# Fitting an antibody to a group II intron maturase

How does an antibody hold a surface where greasy side chains lie among charged ones? This site mixes tyrosines, isoleucines and leucine with lysines and glutamates, so a binder has to cover nonpolar patches without stranding a charge. The target comes from the group II intron reverse transcriptase/maturase of Clostridioides difficile, and the binder was an antibody Fv. All structures and binding outcomes here were computed, and none was measured.

Target: MSIPFKDKIEKFLFSNGIVKQRSDNGKLEPIHRPQLLNRTDLEIVTIYNAELRGICNYYGLASNFNKLIYFNYLMEYSCLKTLAGKHRSKVSKIRAMYKDGTG

Starting antibody: VH: QVQLVQSGAEVKKPGSSVKVSCKASGGSFNDYAYSWVRQAPGQGLEWMGGITPTLDETNYAQKFQGRVTITADESTSTAYMELSSLRSEDTAVYYCARVHLWNVGDMFWGQGTLVTVSS VL: DIQMTQSPSSLSASVGDRVTITCRASQSIGSYLNWYQQKPGKAPKLLIYAASSLQSGVPSRFSGSGSGTDFTLTISSLQPEDFATYYCQQITILTWTFGQGTKVEIK

Predicted structure:
């Protein structure tokens, strides 16, 4: 797996508002996506899953997808924060709802 | 060449604390997540917690919440684990391990640090 | 919290035998599962990652299968150097969870 794949995924993450770089310490943070807040929960989850699959297919990474624990974490956490923002709730409560029902 | 070199064996008294270091060489420190796993004599592997420096994210196993502190120093490429209020059942080999954020197959384990807690 | 349950806890087998070790997750973990070999006095050695991917330098007699909740490590023809304890492990950025281990003894 080459380093350019990492750079392309990071570019996708930043350009789609999935992560930001904190100004105070330079660290990465998954963030909610305000443009999705008026969608149903199913639509939001479907969009994140389609993006995840689409990026991996576009870069020919389908067989390597299971190696990418970090990419999956960032997408999942951004999705959870988006759902939490929609419901005016906390990620921990959304995660509890998520474990069996939306999975 | 990836290496994780841990600090040396320690003998501690009950009630004290221990801080084990794990110095990484090879690769960029921020491309990895660092975990601590212990193994008591004759027992299985037990995850204690981990840190992802690029996220400033630290997570602890529930069993150790409140007694373990995991930190990282990017300038020295070193991860640390401190376990407080030691008891005899904390006698174990303590491993650090790192996993590449972009390739879970890029994983390396330190040599282990024996911590003996005896009165 | 995710629980990982290995079966069996121990087994004895002869050189050349096919050995199968199973691991069950308490909830779906997709394919985020590793298998390790550990010999006495040594750190764990990664054998299989992502449920079925063989680590570089690991003999092809080792294979992994499964997804979701049920996973299997197979040694197609047991060799003397395969005497060890084997662990499954769920891995995410947030948590690692190990199975309790399976000790393989060679007769």
């Amino acid at each position: 797996m080459s380093i350019p794949f990492k750079d392309k995924i990071e570019k996708f993450l930043f350009s789609n508002g999935i992560v930001k770089q904190r100004s105070d310490n330079g660290k990465l943070e998954p963030i909610h996506r305000p443009q999705l807040l008026n969608r149903t929960d199913l639509e939001i989850v479907t969009i994140y899953n389609a993006e995840l699959r689409g990026i991996c297919n576009y870069y020919g990474l389908a067989s390597n997808f299971n190696k990418l624990i970090y990419f999956n974490y960032l997408m999942e956490y951004s999705c959870l924060k988006t759902l939490a923002g929609k419901h005016r709730s906390k990620v921990s409560k959304i995660r509890a709802m998520y474990k069996d029902g939306t999975g | 060449q990836v290496q994780l070199v841990q600090s040396g064996a320690e003998v501690k008294k009950p009630g004290s604390s221990v801080k084990v270091s794990c110095k990484a060489s090879g690769g960029s420190f921020n491309d990895y997540a660092y975990s601590w796993v212990r193994q008591a004599p004759g027992q299985g592997l037990e995850w204690m917690g981990g840190i992802t420096p690029t996220l400033d994210e630290t997570n602890y196993a529930q069993k150790f919440q409140g007694r373990v502190t995991i930190t990282a120093d990017e300038s020295t490429s070193t991860a640390y684990m401190e376990l407080s209020s030691l008891r005899s059942e904390d006698t174990a080999v303590y491993y650090c391990a790192r996993v590449h954020l972009w390739n879970v197959g890029d994983m390396f384990w330190g040599q282990g640090t024996l911590v003996t807690v005896s009165s | 919290d995710i629980q990982m349950t290995q079966s069996p806890s121990s087994l004895s087998a002869s050189v050349g035998d096919r050995v199968t070790i199973t691991c069950r997750a308490s909830q779906s973990i997709g394919s985020y599962l590793n298998w390790y070999q550990q010999k006495p006095g040594k750190a764990p050695k990664l054998l299989i990652y992502a449920a079925s991917s063989l680590q570089s330098g690991v003999p092809s007699r080792f294979s992994g299968s499964g997804s979701g909740t049920d996973f299997t490590l197979t040694i197609s023809s047991l060799q003397p150097e395969d005497f060890a304890t084997y662990y499954c492990q769920q891995i995410t950025i947030l948590t690692w969870t190990f199975g309790q281990g399976t000790k393989v003894e060679i007769k």

Numbering runs sequentially along each chain. Each trial was compared with the best design so far, the parent sequence.

## 1. Light-chain position 50

We began by changing light-chain alanine 50 to aspartate. The alanine had rested against target Asn66. The variant ranked far worse, and the model could not place it with confidence. Target Lys67 was nearby, but there may have been too little room for a solvated carboxylate.

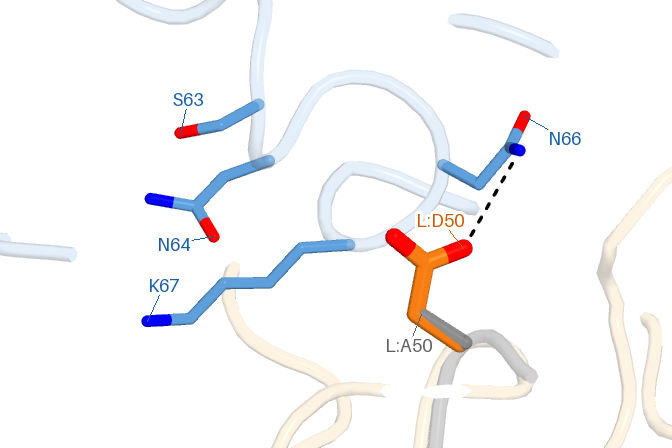
Light-chain alanine 50 (gray, old) to aspartate (orange, new), with target Asn66 and Lys67 (blue). In every panel, a dashed line is a polar contact in that particular model; the description keeps to bonds found in a majority of the models.

## 2. Positions 55, 57, 104 and 32

This trial combined heavy-chain leucine 55 to lysine, glutamate 57 to phenylalanine and valine 104 to tryptophan with light-chain tyrosine 32 to arginine. On the target, Leu55 had touched Leu28, Tyr70 and Tyr73, Glu57 had grazed Tyr73, Val104 had met Lys67 and Ile69, and Tyr32 had covered Asn66, Ile69 and Asn72.

The predicted loss was large, and no reliable complex emerged. Added bulk and charge probably disturbed the packing, though no single mutation could be blamed.

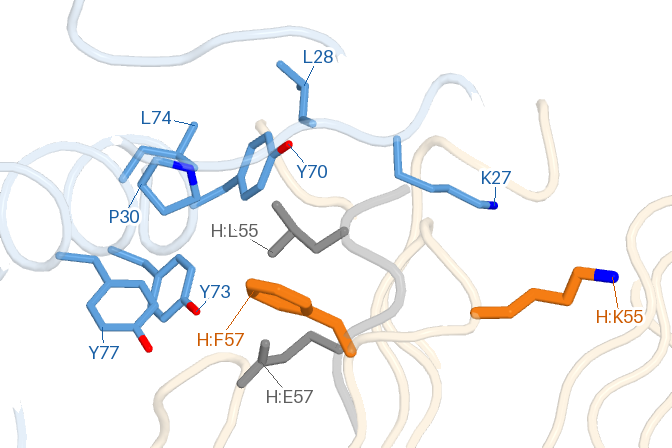
Heavy-chain leucine 55 to lysine and glutamate 57 to phenylalanine, overlaid on the parent pose near target Leu28, Tyr70 and Tyr73.

## 3. Heavy-chain position 54

Next came heavy-chain threonine 54 to glutamine. The threonine had leaned on target Tyr70 and shared a backbone hydrogen bond with target Leu28.

By the model, this variant was more likely to bind, and it became the parent sequence. The backbone bond survived, while the Tyr70 contact went. Heavy-chain Glu57 gained a hydrogen bond to target Tyr73, and heavy-chain Glu74 a salt bridge to target Lys27, suggesting that the benefit came from the loop settling differently.

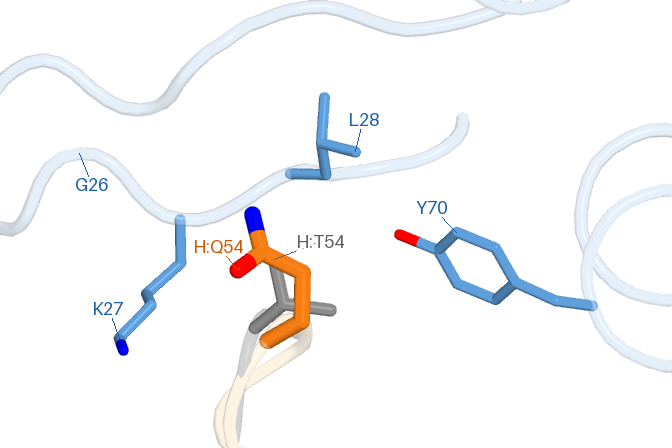
Heavy-chain threonine 54 to glutamine, with target Lys27, Leu28 and Tyr70.

## 4. Heavy-chain position 55

Heavy-chain leucine 55, nestled among target Leu28, Tyr70 and Tyr73, was changed to phenylalanine. The mutation was predicted to be very harmful, leaving the binding geometry uncertain. Both side chains are hydrophobic, so the ring's size or shape was the likelier problem.

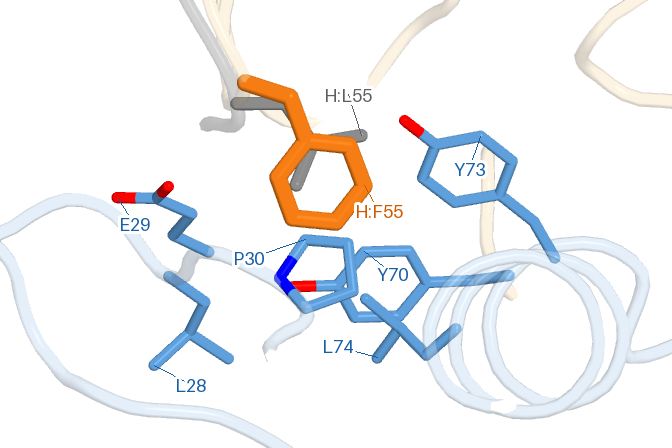
Heavy-chain leucine 55 to phenylalanine, with target Leu28, Tyr70 and Tyr73.

## 5. Heavy-chain position 103

Heavy-chain asparagine 103 to leucine replaced a residue that only brushed target Met1, Ile3 and Lys67. This ranked worse. The leucine did pack against Ile3, but heavy-chain Val99 left target Ile69, and heavy-chain Val104 lost its backbone bond to Lys67. The new contact apparently came at its neighbors' expense.

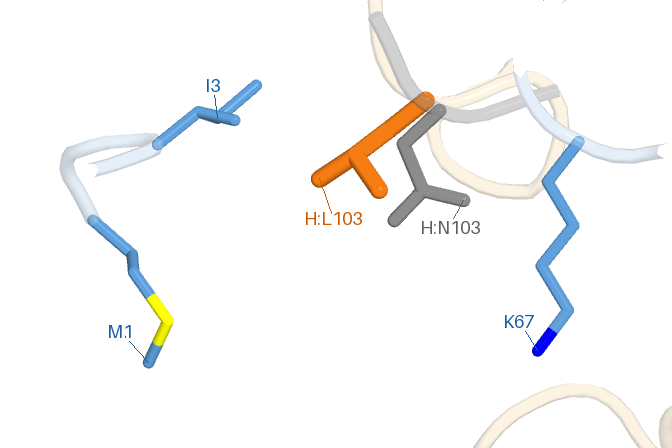
Heavy-chain asparagine 103 to leucine, with target Met1, Ile3 and Lys67.

## 6. Light-chain position 94

Light-chain leucine 94, which lay against target Tyr73, was changed to arginine. The result was a predicted gain and a new parent sequence.

The arginine kept Tyr73 and reached target Arg95, despite their like charges. Heavy-chain Leu55 also picked up target Leu74, and heavy-chain Glu57 packed against Tyr73. Arginine's long chain and flat head can lie along other side chains, and the extra packing may have outweighed the repulsion.

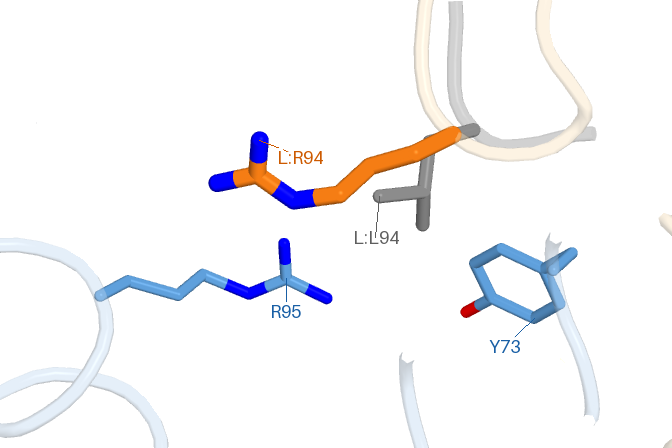
Light-chain leucine 94 to arginine, with target Tyr73 and Arg95.

## 7. Heavy-chain position 101

Heavy-chain leucine 101 to tyrosine altered a residue in contact with target Tyr70. The model found the variant much less likely to bind and gave no dependable pose. The contacts did not explain why, so the result spoke only to tyrosine in this particular parent sequence.

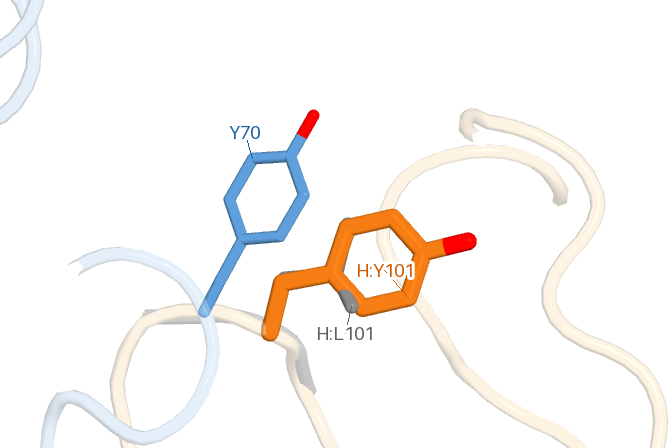
Heavy-chain leucine 101 to tyrosine, with target Tyr70.

## 8. Heavy-chain position 102

Heavy-chain tryptophan 102 had spanned target Lys6, Ile9, Glu10 and Tyr70. Changing it to lysine brought a large predicted loss. The lysine retained only Tyr70, the antibody shifted, and heavy-chain Asp31 lost its salt bridge to Lys6. A thin, charged chain presumably could not replace the broad indole face.

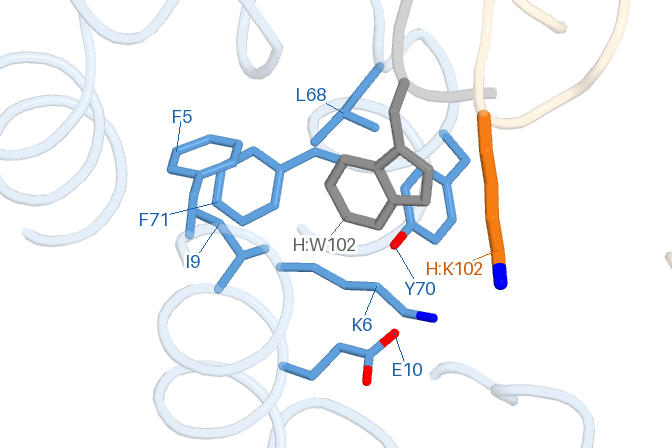
Heavy-chain tryptophan 102 to lysine, with target Lys6, Ile9, Glu10 and Tyr70.

## 9. Positions 30, 54, 55 and 32

Heavy-chain asparagine 30 to serine, glutamine 54 to glutamate and leucine 55 to valine came with light-chain tyrosine 32 to asparagine. On the target, Asn30 had skimmed Lys27, Gln54 had held Leu28, Leu55 had met Leu28, Tyr70, Tyr73 and Leu74, and Tyr32 had covered Asn66, Ile69 and Asn72.

The set was predicted to be harmless, ranking about level with the parent sequence, which stayed. Glu54 kept the backbone bond, Val55 lost only Leu74, and Asn32 kept only Asn66. A new hydrogen bond from heavy-chain Asp56 to target Asn25 may have offset the thinner packing.

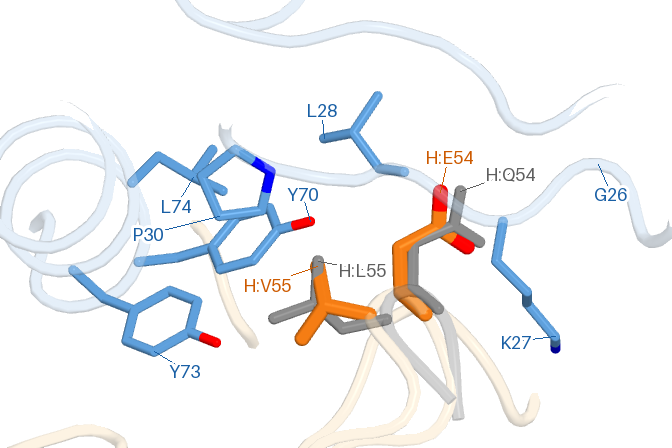
Heavy-chain leucine 55 to valine and glutamine 54 to glutamate, with target Leu28, Tyr70 and Tyr73.

## 10. Positions 54, 102, 104 and 27

Here heavy-chain glutamine 54 to methionine, tryptophan 102 to glutamate and valine 104 to tryptophan joined light-chain glutamine 27 to aspartate. The old residues had respectively touched target Leu28, the patch around Ile9, Lys67 with Ile69, and, faintly, Lys99.

The variant ranked far worse and had no trustworthy placement. Given trial 8, removing Trp102 was a plausible cause, but the others could have contributed.

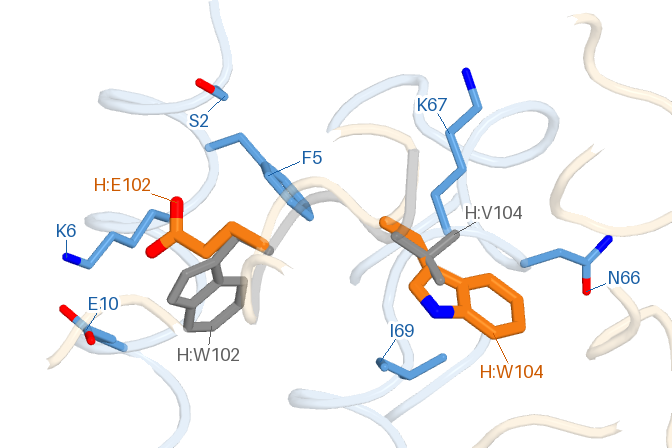
Heavy-chain tryptophan 102 to glutamate and valine 104 to tryptophan, overlaid on the parent pose near target Lys6, Glu10, Lys67 and Ile69.

## 11. Positions 53, 55, 101 and 103

The heavy chain received proline 53 to leucine, leucine 55 to proline, leucine 101 to tyrosine and asparagine 103 to aspartate. On the target, Pro53 had bonded to Lys27 through its backbone, Leu55 had sat among Leu28, Tyr70, Tyr73 and Leu74, Leu101 had touched Tyr70, and Asn103 had grazed Lys67.

The combination ranked better and became the parent sequence. Leu53 kept the backbone bond, Tyr101 packed against Tyr70, and Asp103 brushed target Met1. Pro55 now met target Glu29, Pro30, Tyr73 and Tyr77, while heavy-chain Thr52 gained a hydrogen bond to Tyr73. Moving the proline may have reshaped the loop, though no mutation could claim the credit. Tyr101, predicted to be very harmful alone, was accommodated in this company.

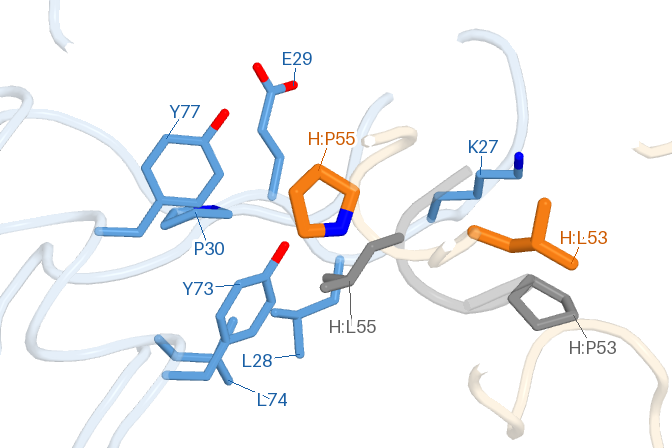
Heavy-chain leucine 55 to proline and proline 53 to leucine, with target Lys27, Pro30, Tyr73 and Tyr77.

## 12. Positions 55, 101, 32 and 94

Heavy-chain proline 55 to valine and tyrosine 101 to leucine accompanied light-chain tyrosine 32 to asparagine and arginine 94 to leucine. These had respectively contacted the target's Pro30–Tyr77 patch, Tyr70, Asn66 with Ile69, and Tyr73 with Arg95.

A large predicted loss followed, and the pose moved. Val55 and Leu94 kept only Tyr73, and Asn32 hardly reached the target, although Leu101 formed a backbone bond with Tyr70. Each replacement had been tolerated earlier, so its value apparently depended on the surrounding sequence.

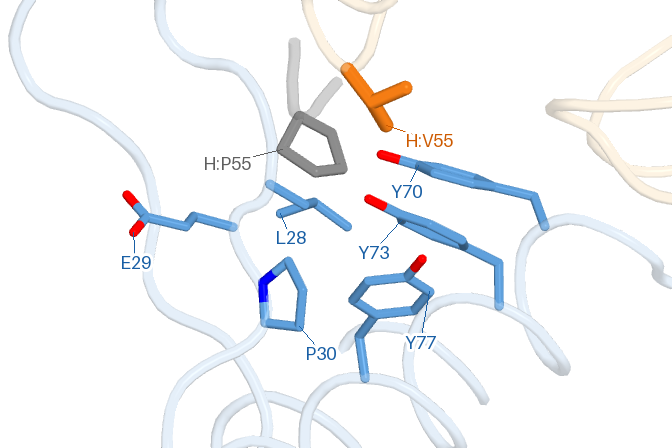
Heavy-chain proline 55 to valine, with target Pro30, Tyr73 and Tyr77.

## 13. Light-chain position 93

Light-chain isoleucine 93, seated against target Ile69, Tyr70 and Tyr73, was changed to glutamate. By the model, binding became far less likely, and no convincing pose remained. Burying a carboxylate there would probably cost its hydration without supplying a partner charge.

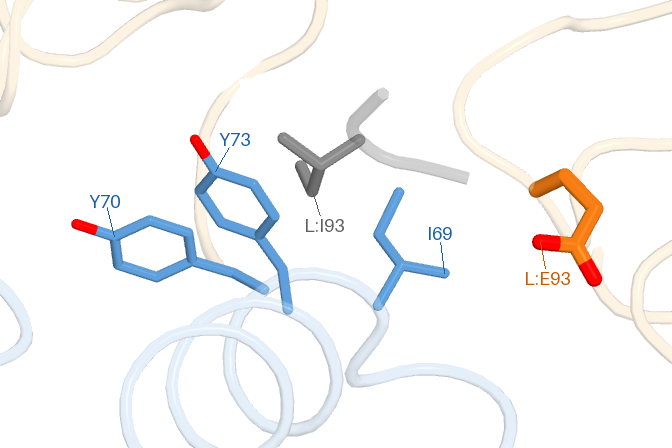
Light-chain isoleucine 93 to glutamate, overlaid on the parent pose near target Ile69, Tyr70 and Tyr73.

## 14. Light-chain position 53

Light-chain serine 53 to aspartate replaced a hydrogen-bond partner of target Lys67. The ranking was essentially unchanged, and the parent sequence stayed. A salt bridge took the bond's place, but perhaps competition from water left little net benefit.

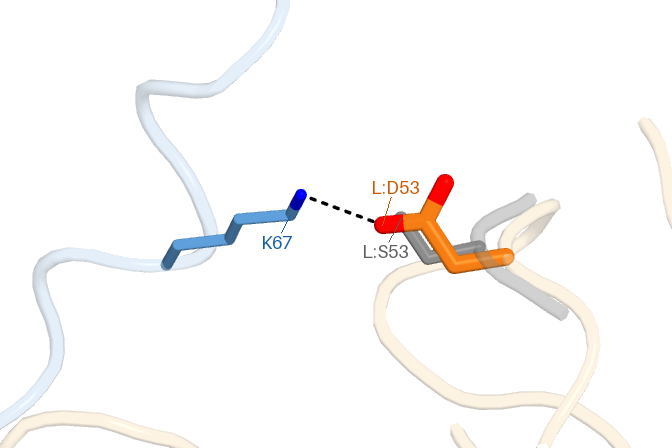
Light-chain serine 53 to aspartate, with target Lys67.

## 15. Heavy-chain position 53

Heavy-chain leucine 53, whose backbone bonded to target Lys27, was changed to aspartate. This was predicted to be strongly harmful. The aspartate bonded to target Tyr70 instead, the pose shifted, and heavy-chain Pro55 left target Pro30. The new polar attraction may have pulled the loop out of position.

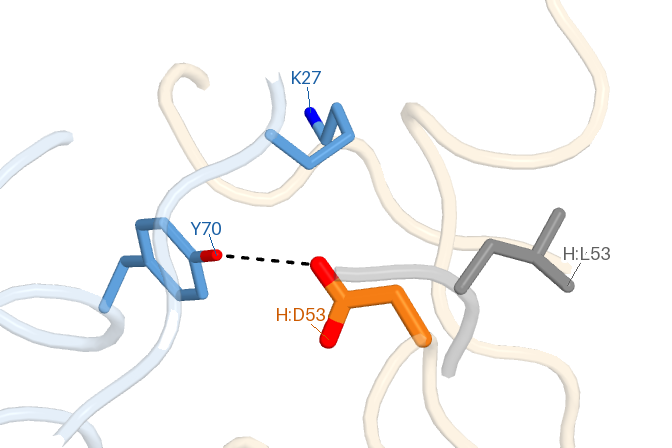
Heavy-chain leucine 53 to aspartate, with target Lys27 and Tyr70.

## 16. Positions 101, 102, 31 and 93

Heavy-chain tyrosine 101 to serine and tryptophan 102 to arginine were combined with light-chain serine 31 to phenylalanine and isoleucine 93 to tyrosine. Tyr101, Trp102 and Ile93 had all pressed on target Tyr70, and Ser31 had hydrogen-bonded to target Asn66.

The variant ranked far worse, with its placement unresolved. Disturbing so much of the packing around Tyr70 was a likely reason, though the individual effects were inseparable.

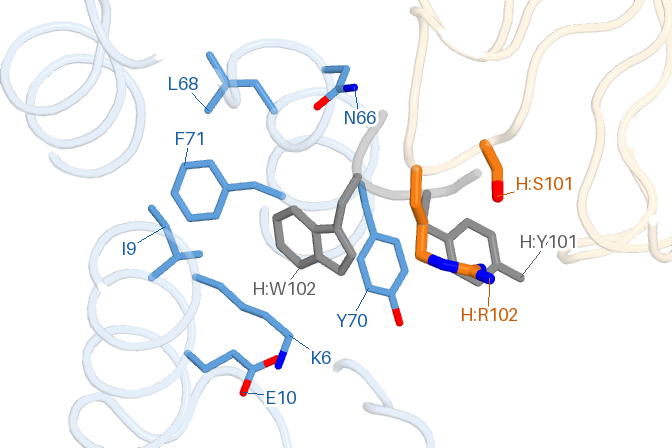
Heavy-chain tryptophan 102 to arginine and tyrosine 101 to serine, overlaid on the parent pose near target Ile9, Glu10 and Tyr70.

## What the target asks of a binder

The best design came from trial 11. It ranked far better than the start and had a confidently predicted interface, carrying heavy-chain Leu53, Gln54, Pro55, Tyr101 and Asp103 with light-chain Arg94.

Final antibody: VH: QVQLVQSGAEVKKPGSSVKVSCKASGGSFNDYAYSWVRQAPGQGLEWMGGITLQPDETNYAQKFQGRVTITADESTSTAYMELSSLRSEDTAVYYCARVHYWDVGDMFWGQGTLVTVSS VL: DIQMTQSPSSLSASVGDRVTITCRASQSIGSYLNWYQQKPGKAPKLLIYAASSLQSGVPSRFSGSGSGTDFTLTISSLQPEDFATYYCQQITIRTWTFGQGTKVEIK

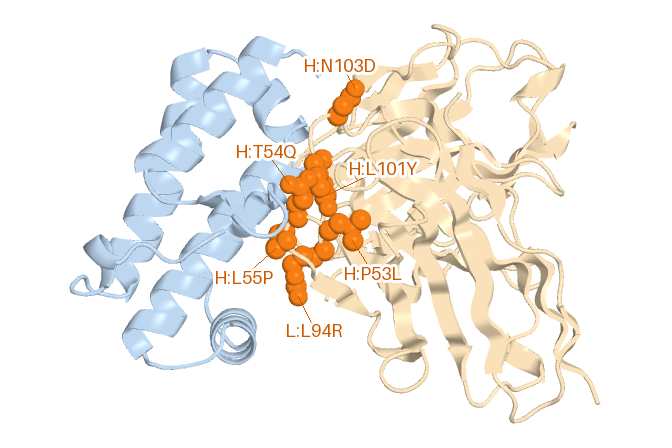
The final complex, with the target pale blue, the antibody pale orange and the side chains that differ from the start as orange spheres.

The predictions favored nonpolar cover for target Ile69, Tyr70 and Tyr73, supplied by light-chain Ile93 and by a leucine or, in the right setting, tyrosine at heavy-chain 101. They favored the broad ring of heavy-chain Trp102 across target Lys6, Ile9 and Glu10. Along the target's Lys27–Pro30 strand, they preferred a nonpolar residue at heavy-chain 53, glutamine at 54 and a compact hydrophobic residue at 55. Light-chain 94 did better with a long arginine reaching from target Tyr73 to Arg95.

The predictions argued against acids at light-chain 50 and 93 or heavy-chain 53, an aromatic ring at heavy-chain 55, and a charge in place of Trp102. An added salt bridge was no guarantee of a predicted gain, and a side chain's worth could change with its neighbors.